Researcher: The target is a Treponema VapC family toxin, from a type II toxin-antitoxin system.

Target sequence: MNIVLDASAAIEMALNMKHASLFKEICANADCIFAPDIYPSEITNVFWKYRNFSSLDTTICEKGIEYCIELIDDFIHTKLLCNKAYKESIKYRHPVYDMFYLIVAQKYNAKLLTRDKKLAKISAEMNIEVISY

Starting nanobody: QVQLQESGGGLVQAGGSLRLSCTASGRLRGIWAFGWFRQAPGKEREFVATVDWSDGTTDYADSVKGRFTISRDNAKNTVYLQMNSLKPEDTAVYYCAAPLFTFGLRMEYFDYWGQGTQVTVSS

Predicted complex (target, then binder):
């Protein structure tokens, strides 16, 4: 089974948050974990926020960034997906950044792992299997 | 998924040395550290040492600092615990453990555990 991992689900596991066990089980059994190439930037920004707004130690943040990026087996170039992402974002009235995750999920016949309830709803409307809580 | 197998336990006299090994098999995706824990009879399991799998950074319980050394061999998927200057209070079952997809080294974050190996230190 292939999966697409978004930043929210990766952070849930990395910080052992309330629902980490669900995502851990699925990721442990995945054949391949994909993400669009914007994922490293999103992960980095999340840890920047933890350091600046939650006083998380900078060394812990640096390790967290490295580990969350290493979870992904294959990053998909968004440069080649922009036209489709734009069209889908208009159709579903949802920001372009999130559409890259859904387009990658369609392309690789993958299940989406996310904490984002809006993204999960759109995923279902697009007939992409979603794993969320 | 991941299976951990310890070896190297045994009986040794106080002041002696032992080297424990823990070999990991299976898919190691998301395993960023390995640790050693121990449980003496009638006591709760306690932290002994950890090693970061990527950069080799180590951490030790105060009771074993200077006497125990944790190390790794990434090519063999093996972590070691060199125990020197052993004391009777080091007598315990020693467990190898690893967290899954979580960084942070509290005991409750460790998802995979070996079966344990007995270390007995006689006076």

Modeller: All structures and outcomes here are computed predictions, untested by experiment.

Researcher: Numbering sequentially along each chain, the first mutant has D52->M and D55->G in the binder's CDR2. Is it predicted to bind less well than the starting design?

Modeller: Yes, less well. Both aspartates originally form salt bridges with target K63, and D52 also hydrogen-bonds to target Y67. The mutant cannot be placed reliably, but removing both charges beside that lysine plausibly hurts. The start remains the running best.

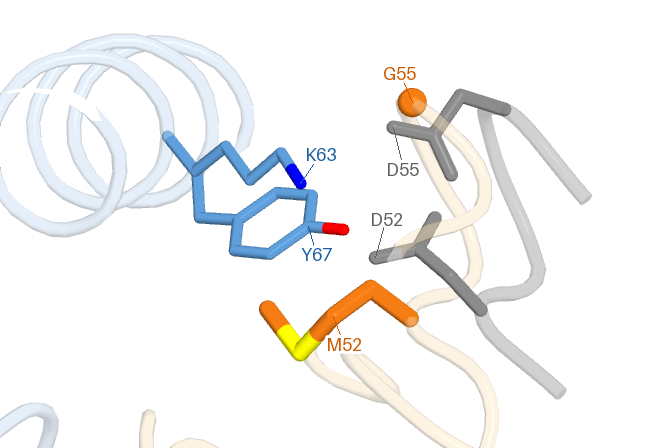
Binder changes D52->M and D55->G by target K63 and Y67, with old side chains gray, new ones orange and target residues blue. These views use one predicted model apiece and draw its polar contacts as dashes; the discussion ignores those that don't recur across predictions.

Researcher: How should D52->W, with F103->L in CDR3, rank against the running best?

Modeller: Above it in predicted binding, so both changes are kept. W52 lies against target K63 and Y67, suggesting that packing can replace the aspartate's polar contacts. L103 keeps the backbone hydrogen bond to target A14 and the contacts with F47, I60 and G64, trading L15 and Y67 for K63. Either change could account for the gain.

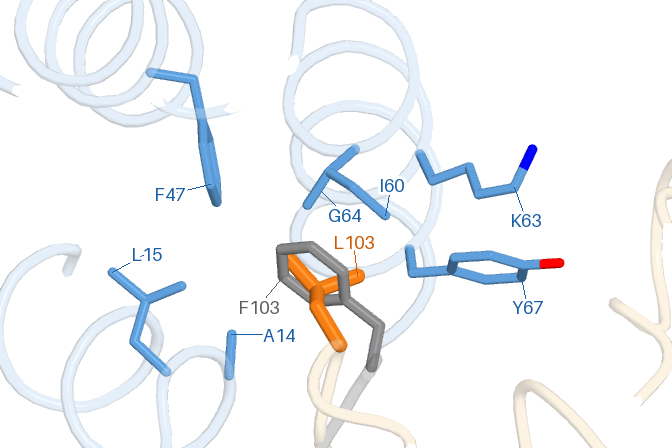
Binder F103->L among target A14, L15, F47, I60, K63, G64 and Y67.

Researcher: Does adding T57->D in CDR2 and G104->V in CDR3 make it bind less or more avidly?

Modeller: More avidly, by prediction, and this becomes the running best. Both old residues only graze the target. Now D57 forms a salt bridge with target K63, and V104 rests on target L15. Charge pairing and added hydrophobic contact may both help.

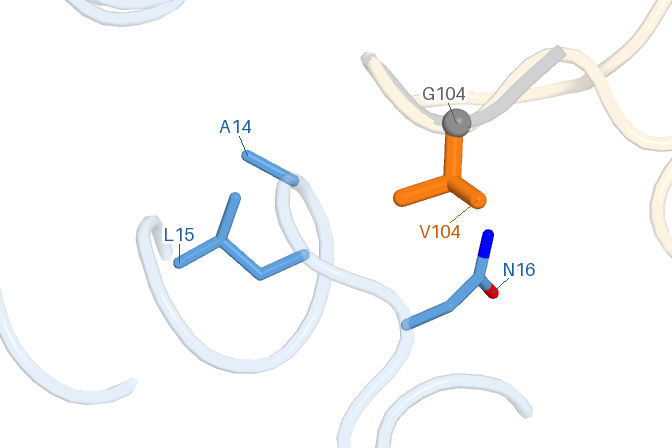
Binder G104->V beside target A14, L15 and N16.

Researcher: Is the mutant with R27->Y in CDR1 and F101->W in CDR3 expected to bind less well than the running best?

Modeller: Yes, far less well. Y27 loses the arginine's hydrogen bond to the backbone of target A30. W101 still meets target M13, K24, C27, A28 and L71, but loses the backbone bond to A14. Binder R29 also leaves its usual backbone partners, so the larger ring may be displacing its surroundings.

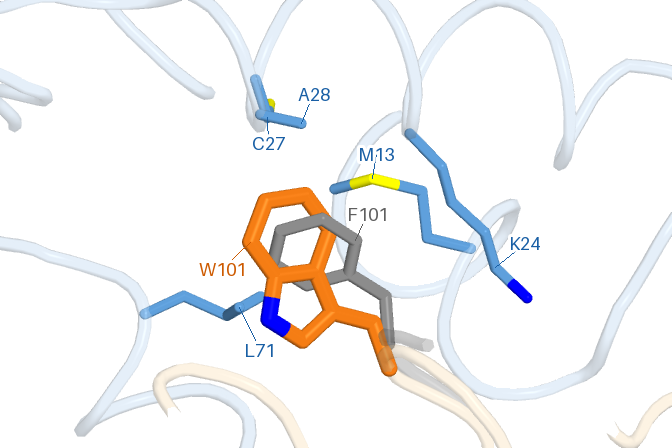
Binder F101->W among target M13, K24, C27, A28 and L71.

Researcher: Where does S54->R in CDR2, with L103->Y, rank?

Modeller: Far below the running best in computed binding. R54 makes salt bridges with target E66 and E70 but gives up the serine's contacts with Y67. Y103 keeps most of the leucine's partners, while binder W32 loses its packing on target A14 and its hydrogen bond to Y67. The extra bulk may unsettle the fit more than the salt bridges repay.

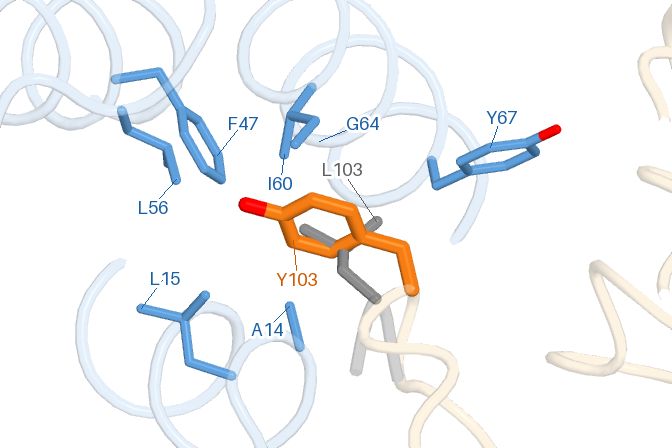
Binder L103->Y among target A14, L15, F47, I60, G64 and Y67.

Researcher: With R27->K and, in CDR3, T102->R, is predicted binding weaker or stronger?

Modeller: Much weaker, with no dependable pose. In the running best, binder T102 hydrogen-bonds to target N16 and the A14 backbone, where a long arginine may not fit. Lysine might also miss the bond that binder R27 makes to target A30.

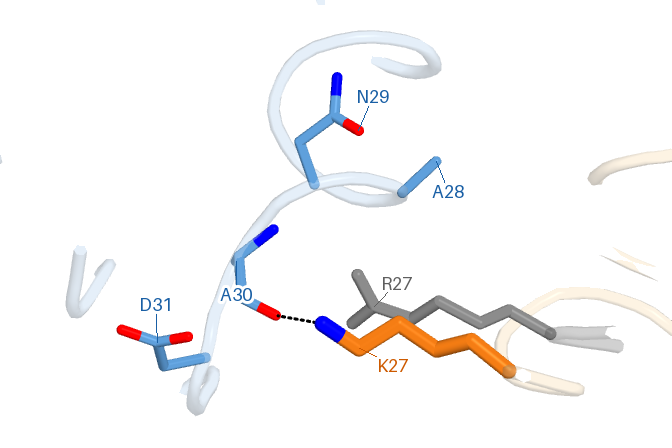
Binder R27->K near target A28, N29, A30 and D31.

Researcher: Does the R27->H, L103->V mutant bind less well than the running best?

Modeller: No, about as well in the prediction, and it is not carried forward. H27 has no stable contact, so the bond to target A30 looks dispensable. V103 keeps its backbone bond to target A14, loses F47 and I60, and picks up Y67. A smaller aliphatic residue seems tolerable here.

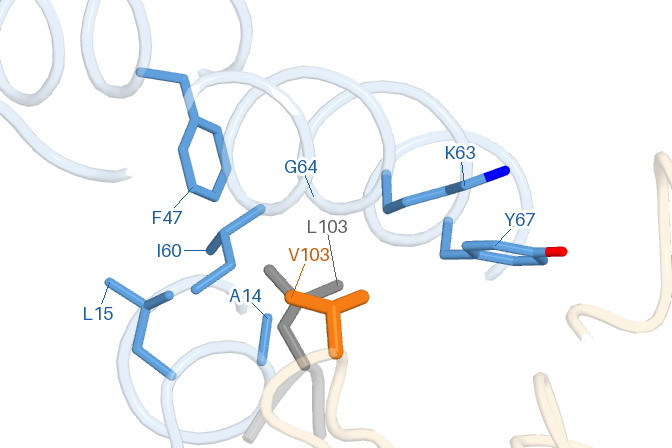
Binder L103->V among target A14, F47, I60, K63, G64 and Y67.

Researcher: How should D55->A with F101->L be ranked?

Modeller: Far below the running best for predicted binding. A55 cannot form the salt bridge to target K63. L101 still touches target M13, K24 and L71, but loses C27, A28 and the backbone bond to A14. Leucine probably underfills the site, though the lost charge may matter too.

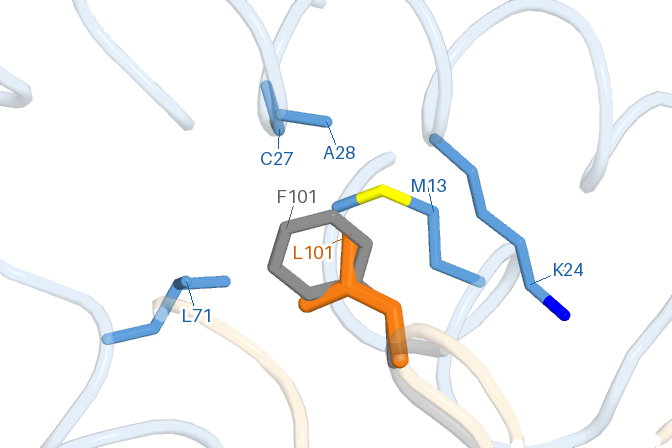
Binder F101->L among target M13, K24, C27, A28 and L71.

Researcher: And does F101->L paired with L103->F bind less or more avidly?

Modeller: Far less avidly, as modelled, and its placement is uncertain. Binder D55 is intact this time, and position 103 simply returns to its starting residue. That adds to the suspicion against L101, although the reversal may also cost something.

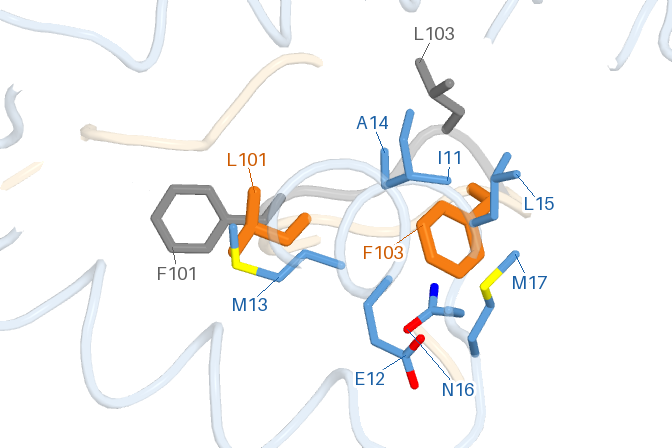
Binder L103->F and F101->L laid onto the earlier design's pose, beside target I11 through M17.

Researcher: Do W32->E in CDR1 and Y109->N in CDR3 weaken predicted binding?

Modeller: Yes, greatly. In the running best, W32 packs against target A14, Y67 and L71, and binder Y109 against target N16. No trustworthy pose emerges for the mutant, but it sheds both aromatic surfaces and would put a charge by a largely hydrophobic patch, which is probably costly.

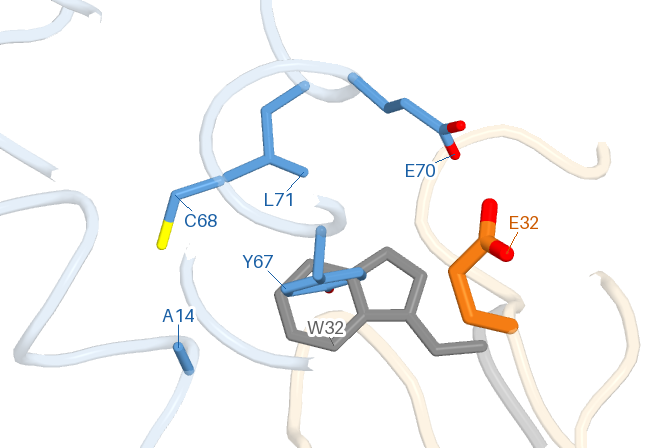
Binder W32->E near target A14, Y67, C68, E70 and L71.

Researcher: Where does S54->Q with D55->K stand against the running best?

Modeller: Below it in expected binding. Q54 holds on to target Y67 but loses the serine's hydrogen bond to E66. K55 loses the salt bridge to target K63 and only brushes E66. A positive charge is probably a poor neighbour for that target lysine.

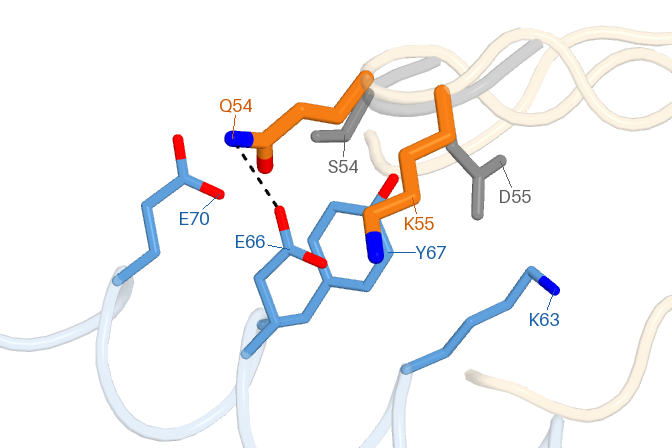
Binder S54->Q and D55->K by target K63, E66, Y67 and E70.

Researcher: Is binding looser or tighter with R29->I in CDR1 and D55->N?

Modeller: It is predicted to be far looser. Binder R29 hydrogen-bonds to the target backbone at C27, A30 and D31, lies against I33 and pairs with D73. Isoleucine cannot supply those polar contacts, and N55 lacks the charge for target K63. That explanation is an inference, since the mutant's pose is unresolved.

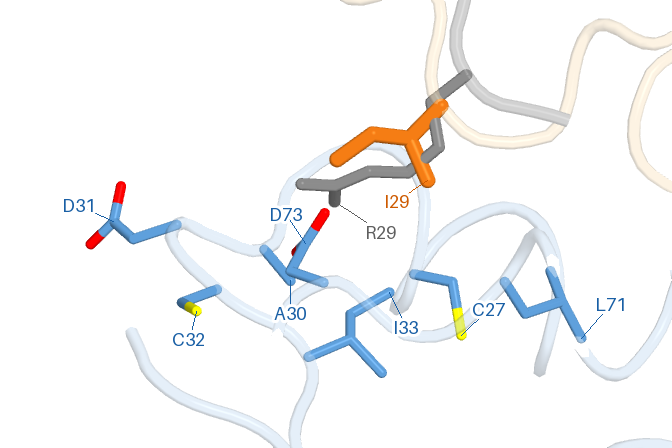
Binder R29->I near target C27, A30, D31, I33 and D73.

Researcher: Does G30->P in CDR1, with L103->Q, bind less well than the running best?

Modeller: Yes, far less well by prediction, with no clear pose to inspect. Binder G30 only skims target L71, but proline could distort its loop. Glutamine would bring a polar amide where binder L103 meets hydrophobic target F47 and I60. Either could be responsible.

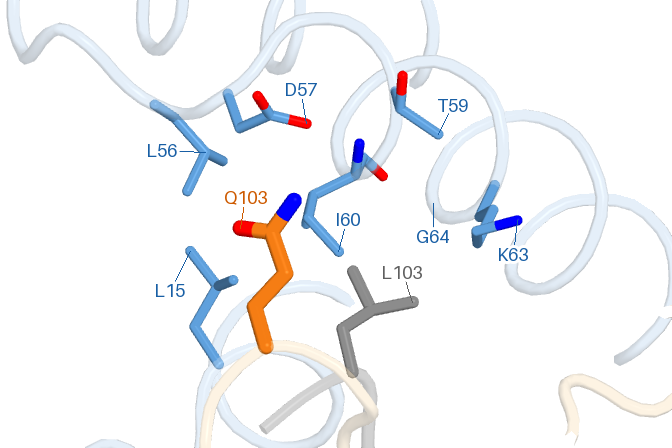
Binder L103->Q laid onto the earlier design's pose, near target L15, L56, I60, K63 and G64.

Researcher: How does D57->Y with V104->Y rank?

Modeller: Far below the running best in modelled binding. Y57 loses the salt bridge to target K63 and finds no lasting partner. Y104 leaves target L15 and scarcely reaches I60, while binder T102 loses its bond to target A14. These large rings seem unable to reproduce the smaller residues' contacts.

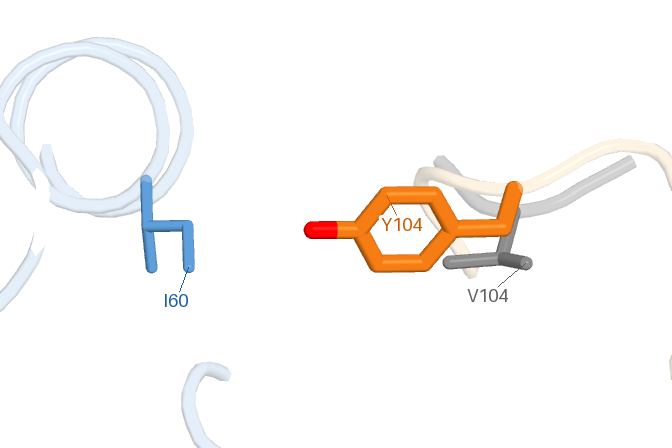
Binder V104->Y near target I60, with the old binder laid onto the new pose.

Researcher: Does R29->F with F101->S bind less or more avidly?

Modeller: Much less avidly, the prediction says, and it cannot be positioned with confidence. Phenylalanine cannot replace the arginine's hydrogen bonds or its pairing with target D73, and serine would probably leave the site by target M13 and L71 largely empty.

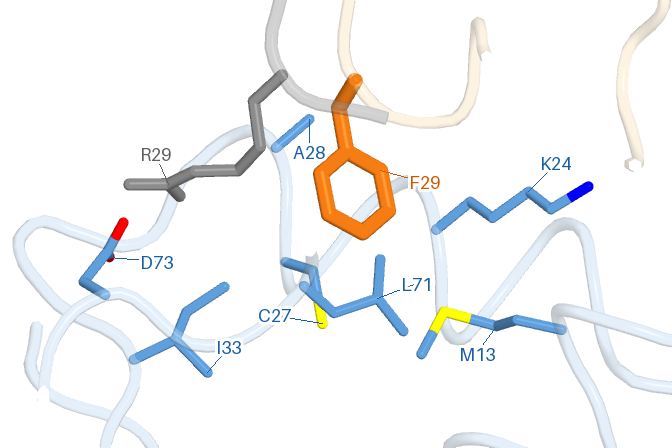
Binder R29->F near target C27, A28, I33, L71 and D73.

Researcher: Which design is best overall?

Modeller: The one carrying D52->W, T57->D, F103->L and G104->V. It is predicted to bind far better than the start, with moderate confidence in its interface.

Final sequence: QVQLQESGGGLVQAGGSLRLSCTASGRLRGIWAFGWFRQAPGKEREFVATVWWSDGDTDYADSVKGRFTISRDNAKNTVYLQMNSLKPEDTAVYYCAAPLFTLVLRMEYFDYWGQGTQVTVSS

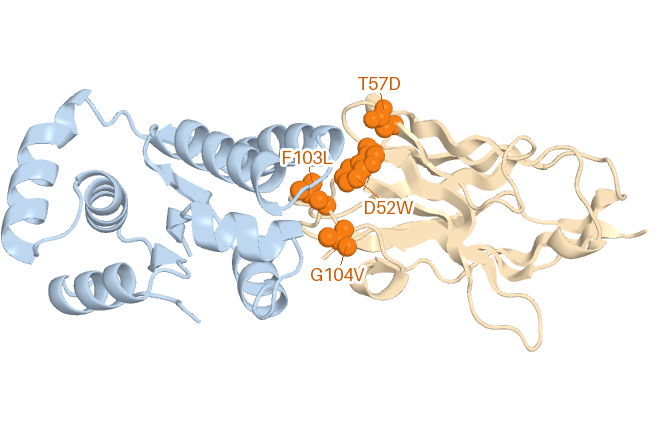
The whole final complex, target pale blue and binder pale orange, with side chains that differ from the start as orange spheres.

Researcher: What does this target want from a binder?

Modeller: Because changes come in pairs, preferences at single positions are inferred. In CDR3, the predictions favor phenylalanine at 101 against target M13, C27, A28 and L71, and leucine or valine at 103, with both positions making backbone bonds to target A14. They favor a compact hydrophobic residue at 104 for target L15.

In CDR1, they favor R29 for the target's backbone and D73, and binder W32 for target Y67 and L71, while position 27 seems more forgiving. In CDR2, they favor W52 and aspartates at 55 and 57 around target K63, with a small hydrogen-bonding residue at 54 for target E66.

They argue against resizing binder F101, placing tyrosine or glutamine at 103, putting bulky rings at 57 and 104, and removing R29, W32 or the negative charge at 55.